Biochemist: The target is an AlpA family transcriptional regulator from Sphingomonas, and the binder is an antibody Fv, numbered sequentially along each chain.

Target: MTQQAEKSRWEGPLPFTPRMLDADLAALYMGVSRRKFLTRVEQHTYPAPTRDGGNTVWDRHVLDRYLDARSGLA

Starting Fv: VH: EVQLVESGGGLVQPGGSLRLSCAASGYTISDYAMNWVRQAPGKGLEWVGWILAEAGETTYAADFKRRFTFSLDTSKSTAYLQMNSLRAEDTAVYYCAKGSLLDDDDDGDLGVWGQGTLVTVSS VL: DIQMTQSPSSLSASVGDRVTITCSASQDIEEVLNWYQQKPGKAPKVLIYFADNLQSGVPSRFSGSGSGTDFTLTISSLQPEDFATYYCQQSISAFSTFGQGTKVEIK

Predicted starting complex, target first:
Amino acid sequence: MTQQAEKSRWEGPLPFTPRMLDADLAALYMGVSRRKFLTRVEQHTYPAPTRDGGNTVWDRHVLDRYLDARSGLA
Amino acid sequence: EVQLVESGGGLVQPGGSLRLSCAASGYTISDYAMNWVRQAPGKGLEWVGWILAEAGETTYAADFKRRFTFSLDTSKSTAYLQMNSLRAEDTAVYYCAKGSLLDDDDDGDLGVWGQGTLVTVSS
Amino acid sequence: DIQMTQSPSSLSASVGDRVTITCSASQDIEEVLNWYQQKPGKAPKVLIYFADNLQSGVPSRFSGSGSGTDFTLTISSLQPEDFATYYCQQSISAFSTFGQGTKVEIK
Repeated sequence: MTQQAEKSRWEGPLPFTPRMLDADLAALYMGVSRRKFLTRVEQHTYPAPTRDGGNTVWDRHVLDRYLDARSGLA
Repeated sequence: EVQLVESGGGLVQPGGSLRLSCAASGYTISDYAMNWVRQAPGKGLEWVGWILAEAGETTYAADFKRRFTFSLDTSKSTAYLQMNSLRAEDTAVYYCAKGSLLDDDDDGDLGVWGQGTLVTVSS
Repeated sequence: DIQMTQSPSSLSASVGDRVTITCSASQDIEEVLNWYQQKPGKAPKVLIYFADNLQSGVPSRFSGSGSGTDFTLTISSLQPEDFATYYCQQSISAFSTFGQGTKVEIK
């Protein structure tokens, strides 16, 4: 059997920083667990995702602007 | 204990306005998103939107964006739903519902609901 | 917006039956899916959050499963107090949506 989930994506360093992040990558980018990330999205304290076809993704630029505002950089 | 009580429902003519109140007790209203949900007689649940006091953020379902306005009075622990340009299809029981903890994943969203207040839009 | 489709719209069952209700999302919502029970004249009550977590005080005969687009609420042995309407809800987007509801009736 070939196990999948988070282990089958990137095991090493990313070759570039993705602009559109799925839930796993978005949580990693924000420095929290996947469950905590999704809870904060549900609570409206993290930005909502955008649609990419049938996929749910987060624009890294939107996450950056959110973080800039929280840090006083915006 | 956490409690939510809606009020302000009643009979109003088409084109009229009505302000609903949601009085909250047992917690700090500014710490959690307040959701509004409605249910037409014999129909299912329809999400209207939410307000989060900390950021002053609101989101409305598209159909309500121009006619409904959420606000909070944290000193009175009360959320408000101002409804304008009411239509017959706005006839429903309106609920407020408390969102989960802002920074905690141990509790369900919309875990506390009020009993609802009936709005009837009829000529 | 994300559409939520429940199946069936209604069902008839007897006390002791195993009841299964499904909910399908029009796009991937991860596990950000809640289930509610509503009895006539009452406000909805949360049963399951994040697809499979049982809300405190809810009987263990209720369970949820699923991730992505397809979700299931199961009542392992239906009790008289379980005759009600059940709703699913996604909350991953800024604009939450409910399924149309499933009415569970006495056979």

What is the site like?

Structural biologist: It is largely helical, running from the target's basic Arg34 and Arg35 past Leu38 to Glu42, Gln43 and the loop residue His44, with Thr56 and Trp58 alongside. All structures and binding changes here come from computation, not measurement.

Biochemist: What happens with VH Ala53Gly + Glu54Arg + Thr58Ser + Leu110Ile?

Structural biologist: Affinity is expected to stay about the same. None of these CDR-H2 and CDR-H3 positions holds a steady contact beforehand, and afterwards VH Arg54 only grazes target Thr45. VH Asp103 gains packing on target Lys36, but the starting design remains the running best.

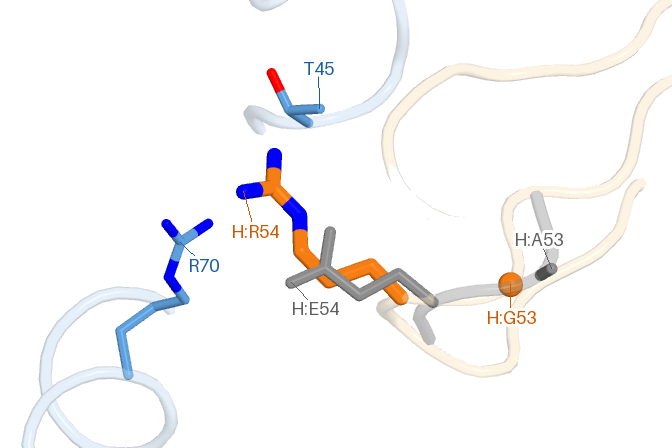
VH Glu54Arg and Ala53Gly are shown with target Thr45 and Arg70, with old side chains gray, new ones orange and target residues blue. The close-ups each come from a single predicted structure, whose polar contacts are dashed; the text follows the consensus of the predictions, so the two can differ.

Biochemist: And VH Leu102Ile with VL Glu31Ile + Phe50Tyr + Asn53Asp?

Structural biologist: That variant is expected to reduce affinity. In the running best, VL Glu31 forms a salt bridge with target Arg34, VL Phe50 lies against target Arg35, Leu38 and Thr39, and VH Leu102 meets target Thr45. Losing the salt bridge may contribute, but there is no reliable pose to check.

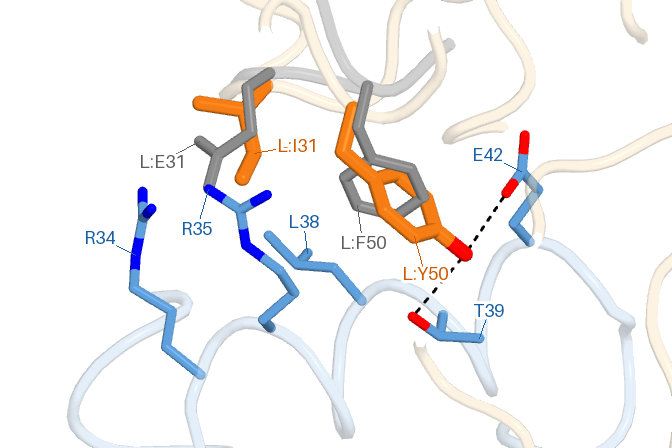
VL Phe50Tyr and Glu31Ile are shown with target Arg34, Arg35, Leu38, Thr39 and Glu42.

Biochemist: What about VH Ala33Val + Ser100Arg + Asp104Phe with VL Ser91Asn?

Structural biologist: No real change is predicted. VH Val33 packs against target Gln43 and His44, which alanine only brushes, and VH Arg100 adds a salt bridge to target Glu42 and a hydrogen bond to Thr39. The other two positions keep their contacts. The added interactions leave the flat result unexplained.

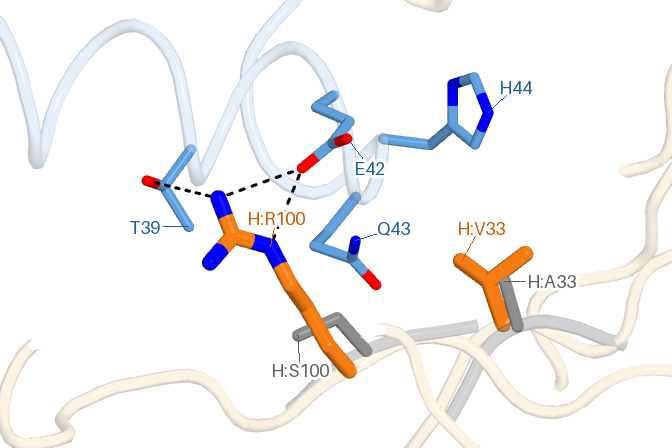
VH Ser100Arg and Ala33Val appear with target Thr39, Glu42, Gln43 and His44.

Biochemist: How does VL Gln27Ser + Phe50Glu + Ile92Asn + Ser93Asp fare?

Structural biologist: It is expected to hurt badly. Beforehand, VL Gln27 hydrogen-bonds to target Arg51 and Thr56, and VL Ile92 rests on target Thr56 and Trp58. The variant cannot be placed with confidence; making both VL Phe50 and Ile92 polar plausibly removes useful hydrophobic packing.

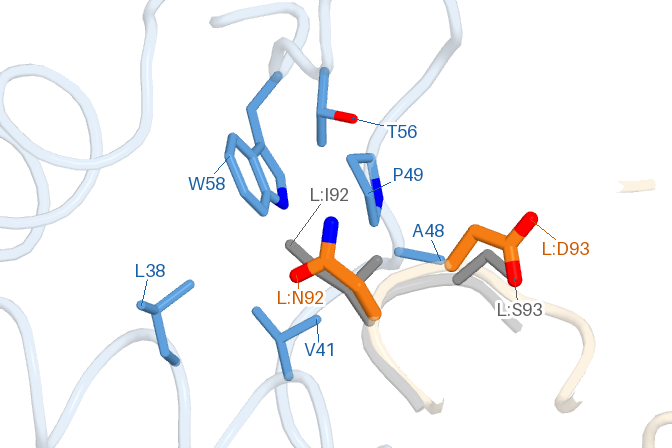
VL Ile92Asn and Ser93Asp are overlaid on the earlier pose with target Leu38, Val41, Ala48, Pro49, Thr56 and Trp58.

Biochemist: And VH Leu101Phe alone?

Structural biologist: Predicted affinity is essentially unchanged. This CDR-H3 leucine skims target Gln43, whereas phenylalanine packs against Glu42, apparently for no net benefit.

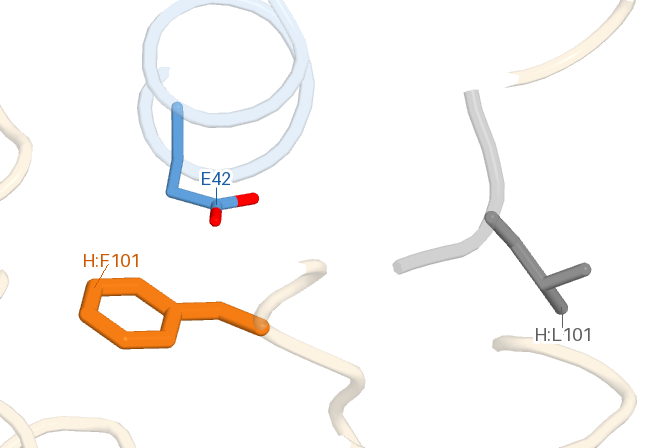
VH Leu101Phe is shown with target Glu42, the old binder overlaid on the new pose.

Biochemist: What of VH Glu57Ala with VL Val32Ile + Phe50Ser + Ser91Ala?

Structural biologist: This set is expected to reduce affinity sharply. The three original VL residues together cover the target helix from Arg35 to Glu42. Serine probably cannot fill the space left by the ring, although no dependable pose emerges and no mutation is isolated.

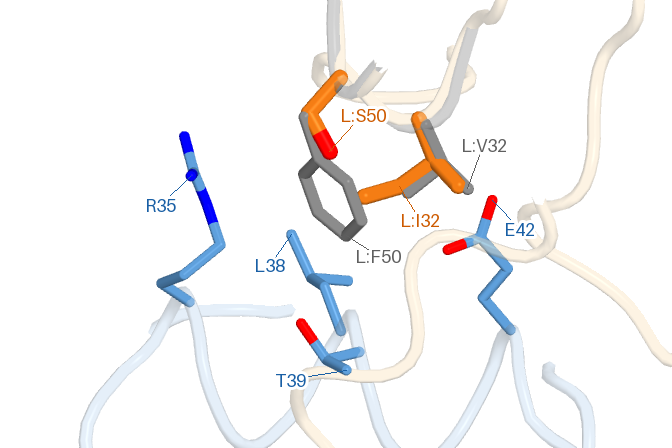
VL Phe50Ser and Val32Ile are overlaid on the earlier pose with target Arg35, Leu38, Thr39 and Glu42.

Biochemist: And VH Leu101Ala + Asp105Ala with VL Phe50Thr + Ser91Ile?

Structural biologist: A large loss of affinity is expected. The mutations remove the VL Phe50 ring and VH Asp105, both touching target Arg35, and enlarge VL Ser91 beside target Glu42. Lost packing or crowding could be responsible, but the new arrangement is uncertain.

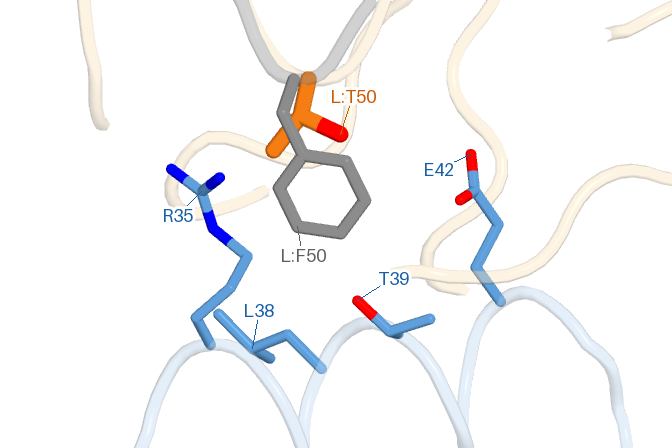
VL Phe50Thr is overlaid on the earlier pose with target Arg35, Leu38, Thr39 and Glu42.

Biochemist: What does VH Gly99Tyr do?

Structural biologist: It is expected to enhance affinity greatly. Glycine in CDR-H3 hardly reaches target Gln43, while tyrosine packs against Glu42. VH Leu52 also gains contact with target His44, and VH Leu101 with target Thr39 and Gln43. Meanwhile, VH Ser100 loses its backbone hydrogen bond to Gln43, and VL Phe50 leaves target Arg35. The ring probably fills empty space against the helix, and replacing glycine may steady the loop. This becomes the running best.

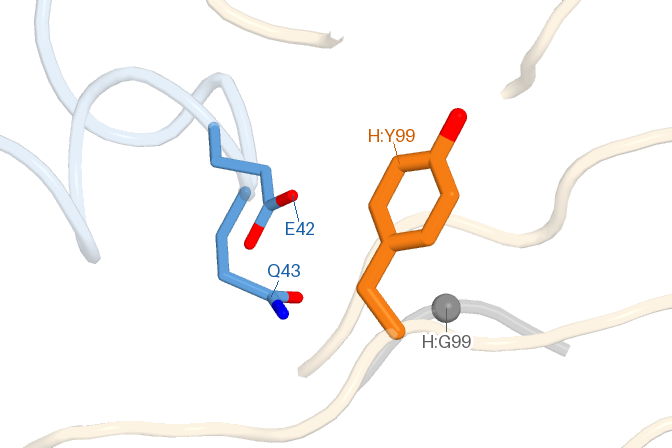
VH Gly99Tyr is shown with target Glu42 and Gln43.

Biochemist: On that background, what about VH Leu102Ile with VL Asp28Glu + Asn34Lys + Phe50Leu?

Structural biologist: It is expected neither to help nor to hurt. VL Lys34 turns a hydrogen bond with target Glu42 into a salt bridge, but VH Tyr99 loses its packing there. VL Leu50 meets target Arg35 instead of Leu38, Thr39 and Glu42, and VH Ile102 shifts from target Arg35 and Thr39 to Arg40. Gains and losses may cancel, and none of these mutations is kept.

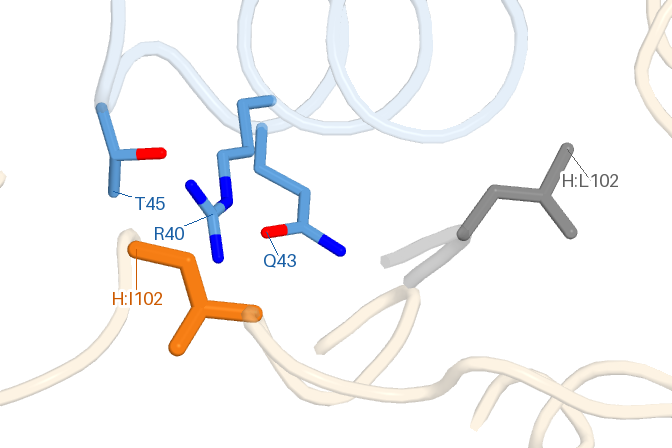
VH Leu102Ile appears with target Arg40, Gln43 and Thr45, the old binder overlaid on the new pose.

Biochemist: And VH Ala55Ile + Leu102Asp with VL Glu30Leu + Ala94Pro?

Structural biologist: Together they are expected to help. In CDR-L1, VL Leu30 gives up glutamate's salt bridge to target Arg34 but extends its packing from Leu38 to Thr56 and Trp58, a largely nonpolar patch that should suit leucine. VL Pro94 settles against target Ala48, and VH Ile55 grazes target His44. VH Asp102 drops leucine's contacts with target Arg35 and Thr39 and has no steady partner here. The credit cannot be divided, and all four join the running best.

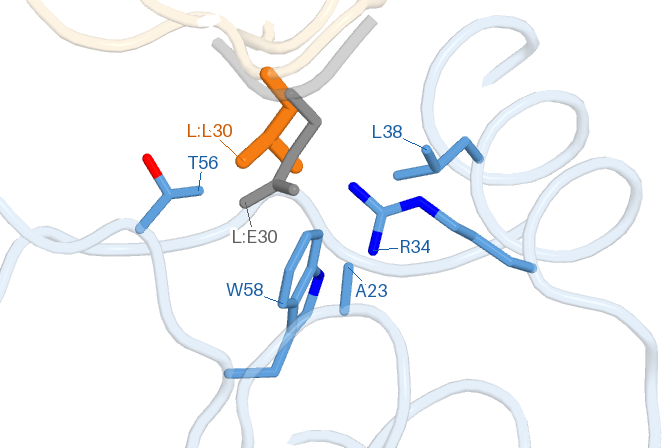
VL Glu30Leu is shown with target Ala23, Arg34, Leu38, Thr56 and Trp58.

Biochemist: How about VH Tyr99Ala with VL Asp28Leu + Glu31Lys + Ile92Val?

Structural biologist: That is expected to hurt severely. It removes the VH Tyr99 ring from target Glu42 and Gln43, reverses the VL charge facing target Arg34, replaces a hydrogen-bonding partner of target Thr56, and shortens the side chain on target Pro49 and Trp58. Any of these could matter, and no trustworthy pose distinguishes them.

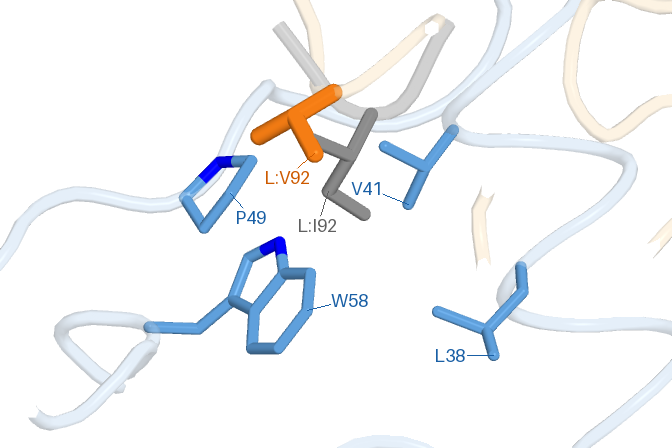
VL Ile92Val is overlaid on the earlier pose with target Leu38, Val41, Pro49 and Trp58.

Biochemist: What comes of VH Leu52Asn + Glu54Ala + Thr58Ser + Leu110Gly?

Structural biologist: This variant is expected to enhance affinity. Where leucine rests on target His44 and Thr45, VH Asn52 in CDR-H2 hydrogen-bonds to Thr45 and the Gln43 backbone. VH Tyr32 and Ala33 take over from Tyr99 at target Gln43, with Ala33 adding a backbone hydrogen bond. VH Ala54 forfeits the salt bridge that glutamate by now makes with target Arg70, while the other two positions make no steady contact. A better match to this polar helix end may explain the gain. All four carry forward.

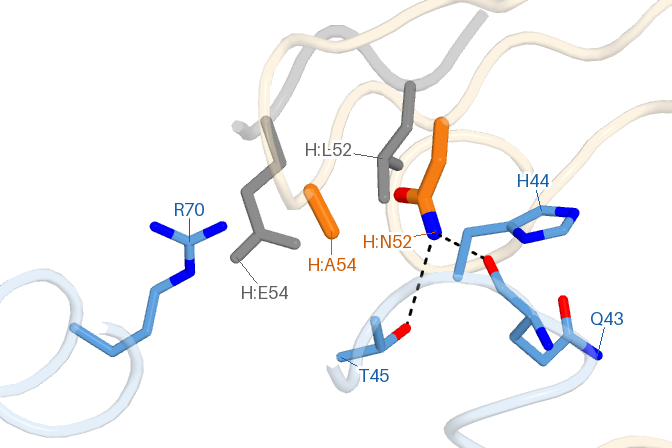
VH Leu52Asn and Glu54Ala appear with target Gln43, His44, Thr45 and Arg70.

Biochemist: And VL Gln27Glu?

Structural biologist: Expected affinity holds level. Glutamate keeps the packing on target Arg51 and adds a salt bridge, while VH Asp104 loses its packing on target Lys36. The charge pair may barely repay the cost of shedding water, and the running best stands.

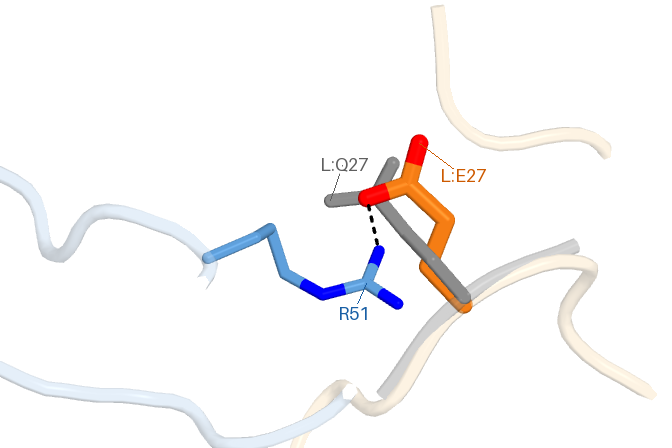
VL Gln27Glu is shown with target Arg51.

Biochemist: What about VH Asn52Leu + Ile55Leu + Tyr99Leu + Asp102Leu?

Structural biologist: These leucines are expected to reduce affinity. VH Asn52's hydrogen bonds disappear, as does the salt bridge VH Asp102 now makes with target Arg40. VH Leu55 keeps target Thr45 but loses His44, and VH Leu99 still meets target Glu42. New polar contacts, including VH Asp103 pairing with Arg40, apparently do not compensate.

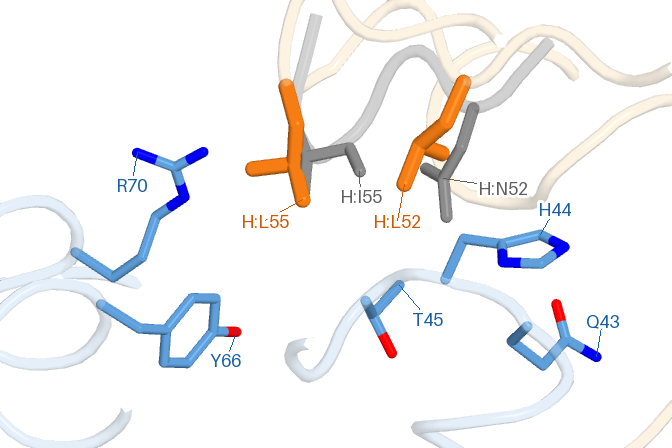
VH Asn52Leu and Ile55Leu appear with target Gln43, His44, Thr45, Tyr66 and Arg70.

Biochemist: And VH Leu101Gln?

Structural biologist: It is expected to make little difference. Both side chains only brush target Thr39 and Gln43, suggesting a tolerant position. Leucine stays.

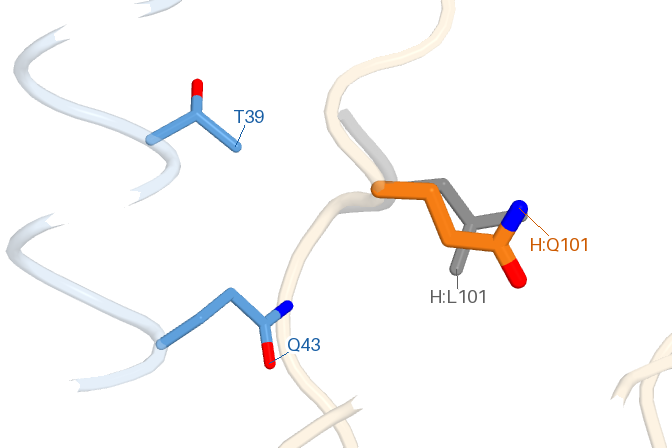
VH Leu101Gln is shown with target Thr39 and Gln43.

Biochemist: Which design is best overall?

Structural biologist: The one carrying VH Leu52Asn + Glu54Ala + Ala55Ile + Thr58Ser + Gly99Tyr + Leu102Asp + Leu110Gly and VL Glu30Leu + Ala94Pro. It is predicted to bind far better than the start, with a confidently modelled interface.

Its sequence: VH: EVQLVESGGGLVQPGGSLRLSCAASGYTISDYAMNWVRQAPGKGLEWVGWINAAIGESTYAADFKRRFTFSLDTSKSTAYLQMNSLRAEDTAVYYCAKYSLDDDDDDGDGGVWGQGTLVTVSS VL: DIQMTQSPSSLSASVGDRVTITCSASQDILEVLNWYQQKPGKAPKVLIYFADNLQSGVPSRFSGSGSGTDFTLTISSLQPEDFATYYCQQSISPFSTFGQGTKVEIK

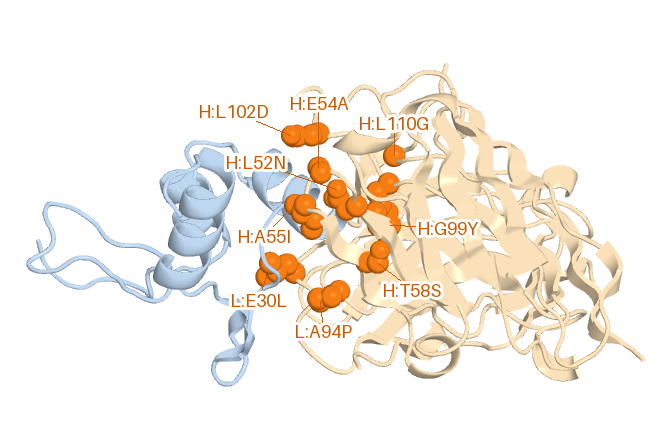
The whole final complex shows the target in pale blue, the binder in pale orange and side chains differing from the start as orange spheres.

Biochemist: So what does this target want from a binder?

Structural biologist: The predictions favor bulk against target Glu42, from VH Tyr99, the only mutation shown to help on its own. They favor nonpolar packing from VL Phe50 on the target helix, and from VL Leu30, Ile92 and Pro94 around target Trp58, Pro49 and Ala48. Target Gln43 through Thr45 suits hydrogen-bonding partners such as VH Trp50 and Asn52. Acidic residues meet the basic stretch: VL Glu31 pairs with target Arg34, and VH Asp102, Asp104 and Asp106 with target Arg40, Lys36 and Arg35, respectively.

They disfavor small or polar replacements for VL Phe50 and loss of the VL Glu31 charge, though both lessons come only from combined mutations. Avoid relying on an extra salt bridge, since variants adding one at target Glu42 or Arg51 bring no predicted gain.